The binder covers a surface made of a helix, neighbouring strands and nearby loops on a FeoA-like domain-containing protein from Planctomycetota, annotated as part of ferrous iron transport. It is a nanobody that meets this surface through its CDR1 and CDR3 loops.

Target sequence: MVNSVVSLKTLLPGQFGEVFRLEGRPEDIHRLEEFGLGRGTRIEMFRAGNPCIVRMGSNKVCLRLDRALDVLVRSVG

Starting nanobody: QVQLVESGGGLVQAGGSLRLSCAASRRLNDYYIVAWFRQAPGKEREFVAKIKWSDGSTTYGDSVKGRFTISRDKGKNTVYLQMDSLKPEDTAVYYCAAQFTLISRINGDPYDYWGQGTQVTVSS

Predicted starting complex, target first:
Amino acid sequence: MVNSVVSLKTLLPGQFGEVFRLEGRPEDIHRLEEFGLGRGTRIEMFRAGNPCIVRMGSNKVCLRLDRALDVLVRSVG
Amino acid sequence: QVQLVESGGGLVQAGGSLRLSCAASRRLNDYYIVAWFRQAPGKEREFVAKIKWSDGSTTYGDSVKGRFTISRDKGKNTVYLQMDSLKPEDTAVYYCAAQFTLISRINGDPYDYWGQGTQVTVSS
Repeated sequence: MVNSVVSLKTLLPGQFGEVFRLEGRPEDIHRLEEFGLGRGTRIEMFRAGNPCIVRMGSNKVCLRLDRALDVLVRSVG
Repeated sequence: QVQLVESGGGLVQAGGSLRLSCAASRRLNDYYIVAWFRQAPGKEREFVAKIKWSDGSTTYGDSVKGRFTISRDKGKNTVYLQMDSLKPEDTAVYYCAAQFTLISRINGDPYDYWGQGTQVTVSS
């Protein structure tokens, strides 16, 4: 089984990923990491699209990803 | 962290003008919305105005529309609130707030950063 690293945007509702890397301007990445969206964080796609809604632990967060910013995840399973 | 510092508050007579400033501690970018709120004693906090850092588009609360103007200066990393035709009802502590729009909690409050406020008092 190959561990695929994919953009968070490709997850369908109900799919899980583990944050592998954030891509974007360092200052924006720092803000996202302060929010809790860092390497190793498990996320579930709750509502796909842009903005999307993901679940991080017990919290739901709204993410607005553009082409200058990407969240790369490892698919789980 | 973004820290916001308001200035320009004070005492002014009804019909007068005042300009508030909100300086941010780090460079804002296209992912920010900056807003002014106000709170008078015994009242809930009221939305005054907001501006998108990206394109400068603005939205105003009904009670201040036509009298207040929000603007930004990207070079000074500062947002302004020009307050004209002031009324005693405008007396409040004015707060600057900022929203980082890339990520937000689904819990009701979109603004992540708040200043400590500046007092505006409009006398009759």

Numbering runs sequentially along each chain rather than following an antibody scheme. Every structure here is predicted, and every binding outcome is computed from those structures, not measured. Each variant is made from the running best, initially the starting nanobody, and compared with it.

## Variant 1

With glutamine in place of Thr101 and alanine in place of Tyr113, where does the variant land relative to the running best?

Result: Far below it in predicted binding. In CDR3, Thr101 only grazes the target's Arg64, while Tyr113 hydrogen-bonds to its Arg31, a bond alanine's side chain cannot make. The variant yields no reliable model of the complex, and neither replacement can be blamed alone.

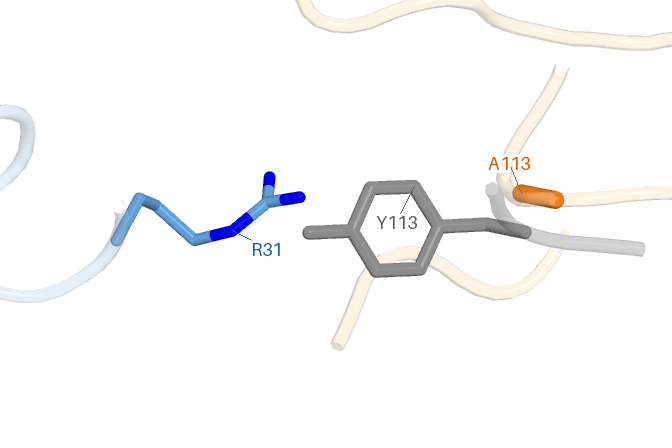
Alanine in place of Tyr113 beside Arg31, with the old side chain gray, the new one orange and target residues blue. Throughout, dashed lines are the polar contacts of just the one model drawn; some don't hold up in repeat predictions, and the text doesn't count them.

## Variant 2

Is predicted binding diminished by tyrosine in place of Ile103?

Result: No, it is about the same, and the running best stays. Ile103 nestles among the target's hydrophobic Leu32, Phe35, Leu37, Val61 and Leu63. Tyrosine keeps all but Leu37 and hydrogen-bonds to the Phe35 backbone, while the binder's Tyr113 loses its bond to Arg31. The gains and losses may cancel.

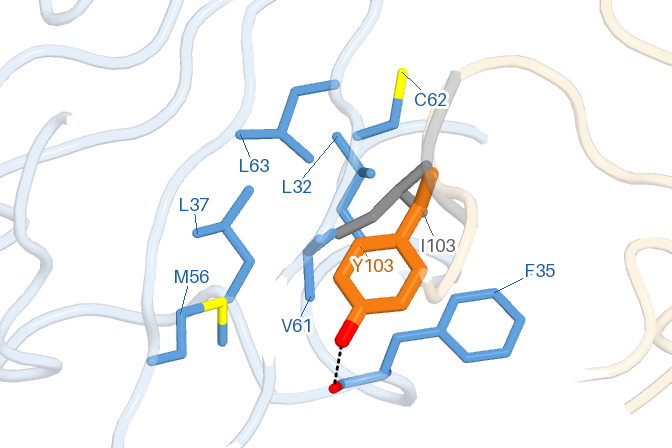
Tyrosine in place of Ile103, with target residues including Leu32, Phe35, Leu37, Val61 and Leu63.

## Variant 3

Should phenylalanine in place of Tyr31 and valine in place of Ile106 go into affinity maturation?

Result: No; the pair is predicted to undermine binding severely. Tyr31, in CDR1, hydrogen-bonds to the target's Asp66, and Ile106 lies against its Ile53, Lys60 and Val61. Phenylalanine lacks the hydroxyl and valine has less reach. Either could matter, but no dependable bound arrangement emerges to show which.

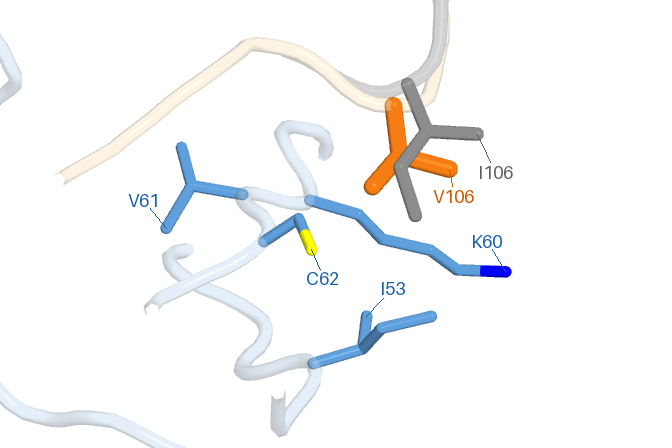
Valine in place of Ile106, with the target's Ile53, Lys60, Val61 and Cys62.

## Variant 4

Does tyrosine in place of Ser104 improve complementarity with the target?

Result: No, predicted binding is essentially unchanged, so serine stays. Both residues form a backbone-to-backbone hydrogen bond with Cys62 in a target strand. The ring adds contact with Cys62, but extra bulk here apparently earns little.

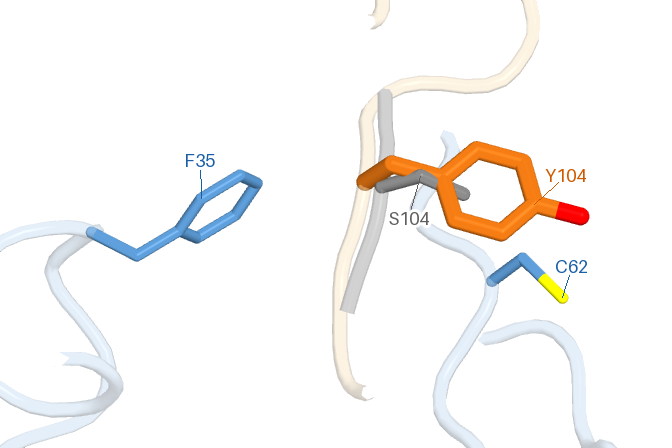
Tyrosine in place of Ser104, with the target's Phe35 and Cys62.

## Variant 5

How is the thermodynamic favourability of binding affected by asparagine in place of Phe100 and tyrosine in place of Ile106?

Result: It is predicted to go up, and this becomes the running best. Phe100 rests against Arg31 and Leu32 on the target helix. Asn100 gives up Leu32 but adds a backbone hydrogen bond to Arg31, and the binder's Leu102 now touches Asp28, Arg31 and Leu32. Tyr106 keeps the contacts with the target's Ile53 and Lys60 but loses Val61. CDR3 may sit more snugly against the helix, though neither replacement can take sole credit.

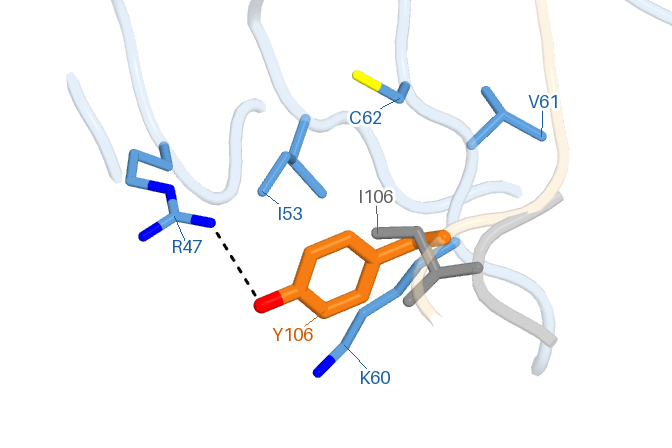
Tyrosine in place of Ile106, with target residues including Ile53, Lys60 and Val61.

## Variant 6

With glycine in place of Tyr106 and glutamate in place of Tyr113, where does the variant land relative to the running best?

Result: Below it in predicted binding. Glycine preserves the backbone bond to the target's Lys60 but has no side chain to cover Ile53 and Lys60. Glu113 turns the hydrogen bond with the target's Arg31 into a salt bridge, yet the binder's Asn100 and Ile103 lose their backbone bonds to that arginine. The charge pair seems insufficient to offset these losses.

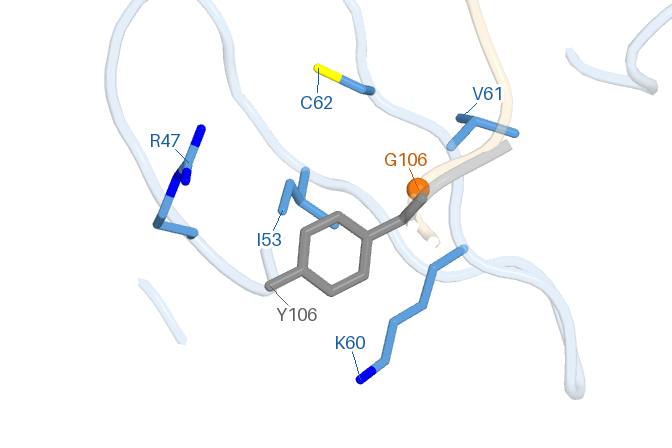
Glycine in place of Tyr106, with target residues including Ile53, Lys60 and Val61.

## Variant 7

Is predicted binding diminished by tyrosine in place of Leu102?

Result: Yes, greatly, so leucine stays. Like leucine, tyrosine touches the target's Asp28, Arg31, Leu32 and Leu69 and pairs with the Arg64 backbone. It even adds a hydrogen bond to Asp28. However, the binder's Asn100 and Ile103 lose their backbone bonds to Arg31, suggesting that the larger ring disturbs how the loop sits.

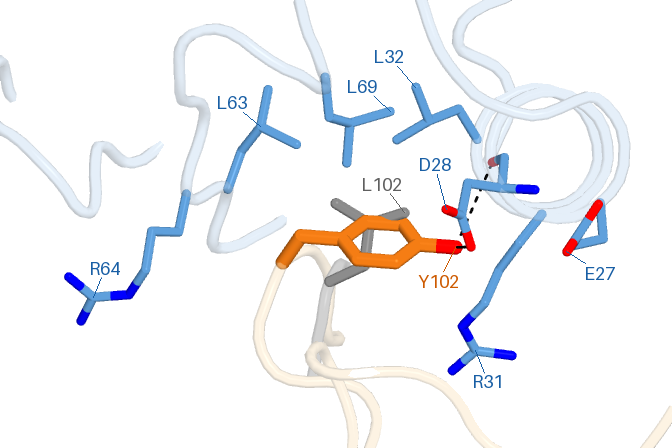
Tyrosine in place of Leu102, with target residues including Asp28, Arg31, Leu32, Arg64 and Leu69.

## Variant 8

Should glutamate in place of Ser104 go into affinity maturation?

Result: Yes; it is predicted to boost binding and joins the running best. Glutamate retains the backbone bond to the target's Cys62 and forms a salt bridge with its Arg64. Since tyrosine brought no benefit here, the gain probably comes from complementary charge rather than size.

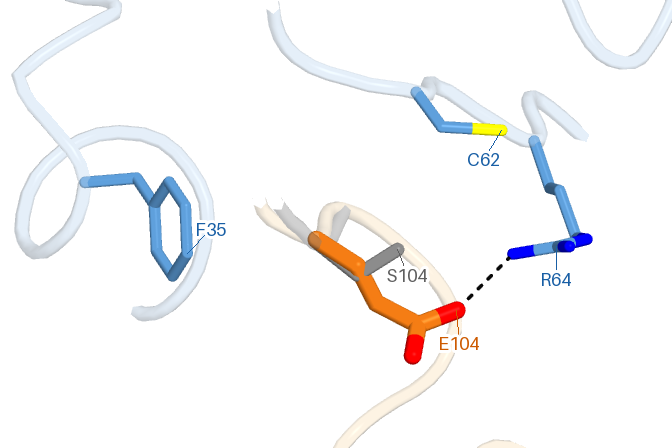
Glutamate in place of Ser104, with the target's Phe35, Cys62 and Arg64.

## Variant 9

Does methionine in place of Tyr106 improve complementarity with the target?

Result: Yes, predicted binding improves, and methionine is carried forward. It keeps the backbone bond to the target's Lys60 and the contacts with Ile53 and Lys60, and regains Val61. A flexible, nonpolar chain may follow these strands better than a rigid ring. The gain comes despite the binder's Tyr31 losing a bond to the Arg64 backbone.

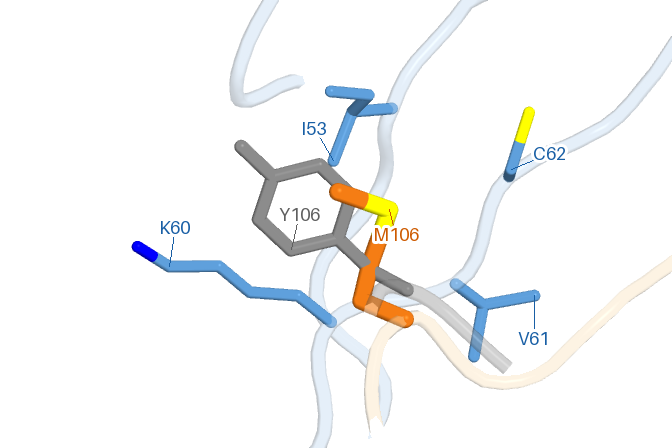
Methionine in place of Tyr106, with the target's Ile53, Lys60, Val61 and Cys62.

## Variant 10

How is the thermodynamic favourability of binding affected by arginine in place of Asn29?

Result: It is predicted to fall sharply, so asparagine stays. Asn29, in CDR1, hydrogen-bonds to the target's Asp28. Arginine instead makes a salt bridge with the target's Glu27 and comes close to the like-charged Arg25. The binder's Tyr31 also loses its bond to Asp66, and Tyr113 its bond to Arg31. Repulsion and the loss of established bonds plausibly outweigh the new attraction.

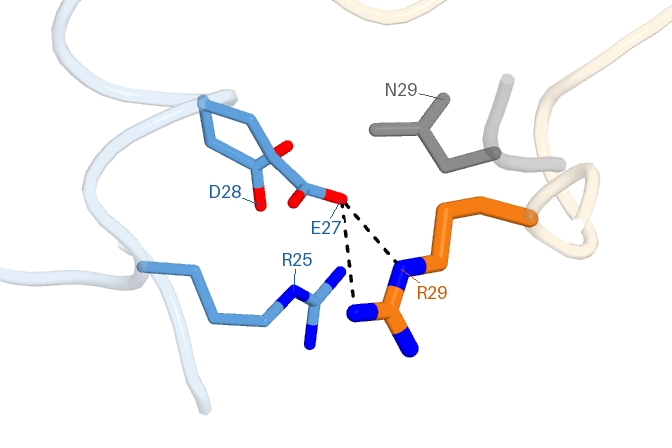
Arginine in place of Asn29, with the target's Arg25, Glu27 and Asp28.

## Variant 11

With glutamate in place of both Asn100 and Thr101, where does the variant land relative to the running best?

Result: Far below it in predicted binding. The original residues make backbone hydrogen bonds to the target's Arg31 and Arg64, respectively. Acids might seem suited to those arginines, but the target's acidic Asp28 is also nearby. The complex cannot be modelled with confidence, so the cause remains uncertain.

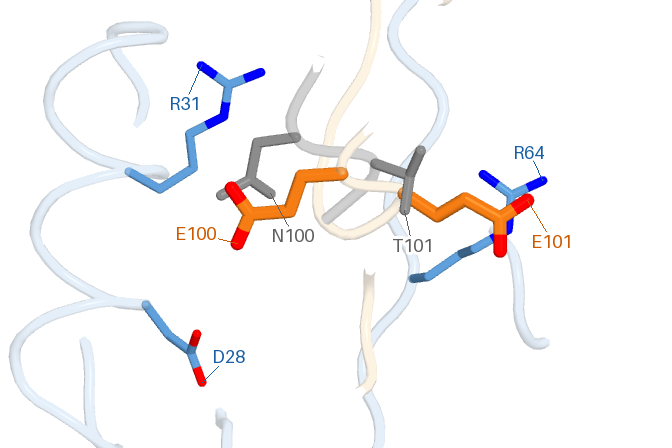
Glutamate in place of both Asn100 and Thr101, with the target's Asp28, Arg31 and Arg64.

## Variant 12

Is predicted binding diminished by glutamine in place of Thr101?

Result: No, it holds about level, and threonine stays. The backbone hydrogen bond to the target's Arg64 survives the change of side chain. This points toward the loss of Tyr113 as the trouble in variant 1, although that variant had a different parent.

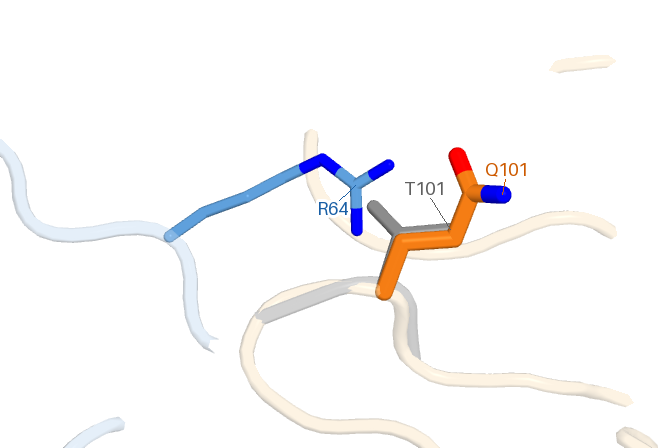
Glutamine in place of Thr101, with the target's Arg64.

## Variant 13

Should threonine in place of Arg105 and glutamine in place of Tyr113 go into affinity maturation?

Result: No; together they are predicted to weaken binding greatly. In the running best, Arg105 leans on the target's Phe35, while Tyr113 hydrogen-bonds to its Arg31 and Glu34 and lies against Glu34. Threonine merely brushes Phe35, and glutamine keeps only faint contact with Arg31. Both changes loosen the hold on the helix, so their shares cannot be separated.

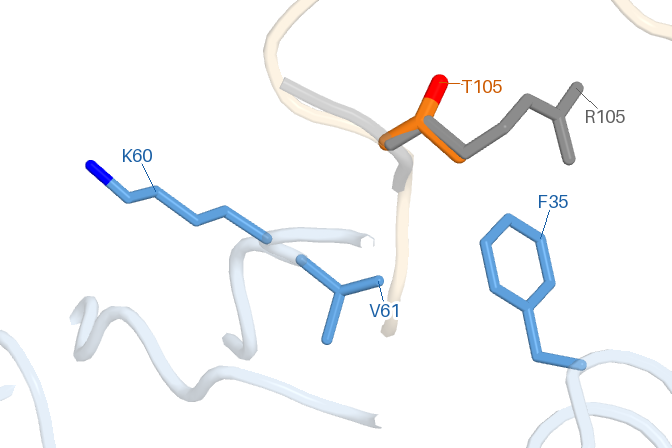
Threonine in place of Arg105, with the target's Phe35, Lys60 and Val61.

## Variant 14

Do glutamine in place of Asn100 and arginine in place of Tyr113 improve complementarity with the target?

Result: No, predicted binding is much worse. Gln100 reproduces asparagine's contacts with the target's Arg31. Arg113 forms a salt bridge with the target's Glu34 but brings positive charge close to Arg31. That repulsion is a likely culprit, though neither replacement is tested alone.

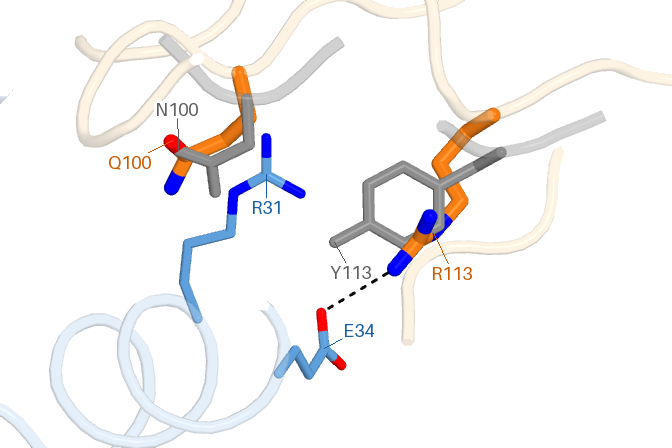
Arginine in place of Tyr113 and glutamine in place of Asn100, with the target's Arg31 and Glu34.

## Variant 15

How is the thermodynamic favourability of binding affected by tyrosine in place of Thr101 and aspartate in place of Leu102?

Result: It is predicted to drop steeply, and no trustworthy complex emerges. Aspartate would put a negative charge where leucine meets the target's Leu32, Leu69 and acidic Asp28, which is chemically unpromising. Tyrosine's bulk at position 101, where threonine bonds to the target's Arg64 through the backbone, may also contribute.

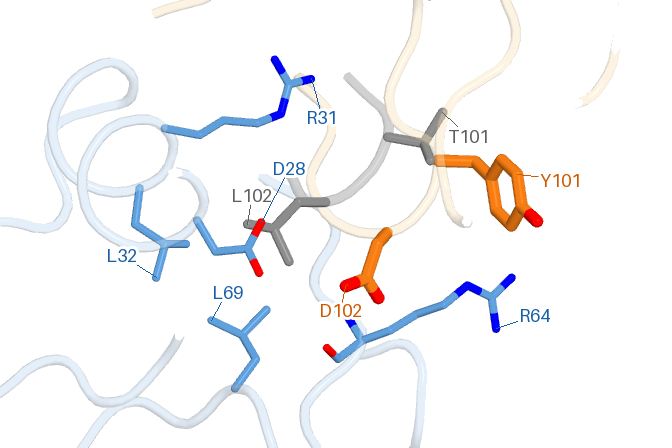
Aspartate in place of Leu102 and tyrosine in place of Thr101, with the target's Asp28, Arg31, Leu32, Arg64 and Leu69.

## Variant 16

With valine in place of Asn29, where does the variant land relative to the running best?

Result: Far below it in predicted binding. Valine's nonpolar side chain cannot hydrogen-bond to the target's Asp28 and finds no lasting contact. Arginine also gave up this bond and fared poorly, suggesting that it helps anchor CDR1.

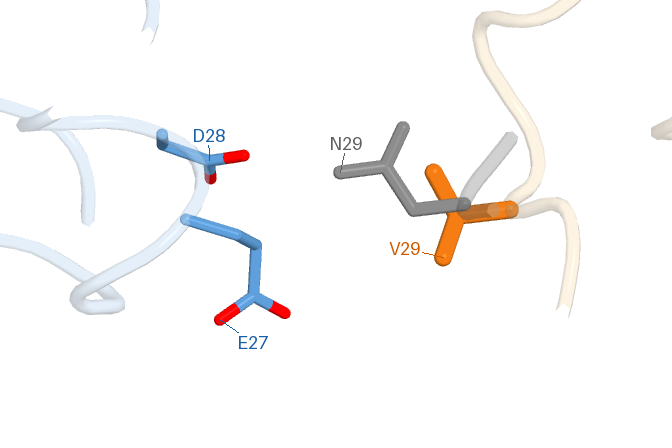
Valine in place of Asn29, with the target's Glu27 and Asp28.

## Variant 17

Is predicted binding diminished by methionine in place of Thr101 and histidine in place of Tyr113?

Result: Yes, markedly. Met101 preserves the backbone bond to the target's Arg64, but His113 only skims Arg31 and loses Glu34. The shorter side chain probably cannot reach as tyrosine does, although methionine's part is not isolated.

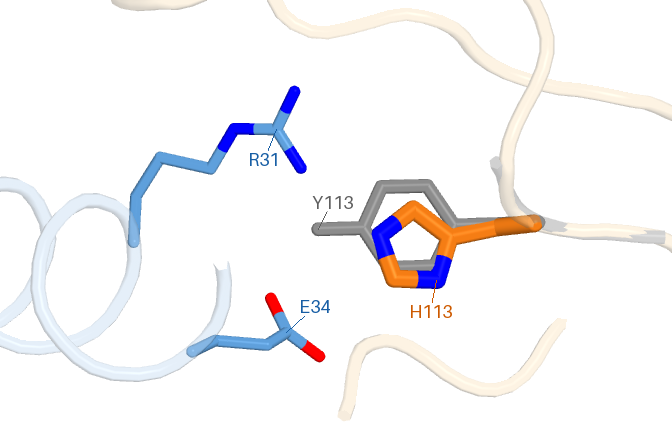
Histidine in place of Tyr113, with the target's Arg31 and Glu34.

## What the target wants

The best design overall is variant 9, with asparagine in place of Phe100, glutamate in place of Ser104 and methionine in place of Ile106. Its interface is modelled confidently, and its predicted binding is far better than the starting nanobody's.

Final nanobody: QVQLVESGGGLVQAGGSLRLSCAASRRLNDYYIVAWFRQAPGKEREFVAKIKWSDGSTTYGDSVKGRFTISRDKGKNTVYLQMDSLKPEDTAVYYCAAQNTLIERMNGDPYDYWGQGTQVTVSS

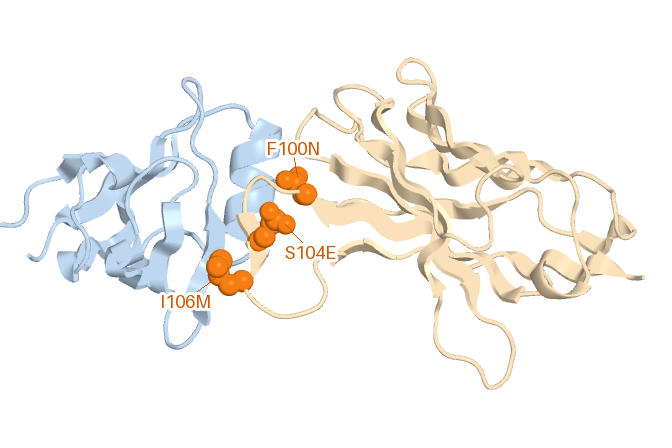
The whole final complex, with the target pale blue, the binder pale orange and the side chains that differ from the start as orange spheres.

The predictions favor a CDR3 whose backbone pairs with the target's Lys60, Cys62 and Arg64 through binder positions 106, 104 and 102. They favor leucine at 102 and a sizeable hydrophobic residue at 103, where isoleucine and tyrosine perform alike against the patch around the target's Leu32 and Phe35. Position 104 does best with an acid facing Arg64, and 106 with a flexible, nonpolar chain over Ile53 and Val61. Position 101 accepts threonine or glutamine.

Around this core, the favored design has Asn29 bonded to the target's Asp28, Tyr31 to Asp66, Asn100 and Asp112 to Arg31, and Tyr113 to both Arg31 and Glu34, with Arg105 against Phe35. Every variant lacking Tyr113 fares worse, though each carries another replacement too.

The predictions argue against giving up Asn29, putting a large ring or probably a charge at 102, and placing positive charge beside the target's Arg25 or Arg31. A new salt bridge appears to help only when the surrounding contacts survive.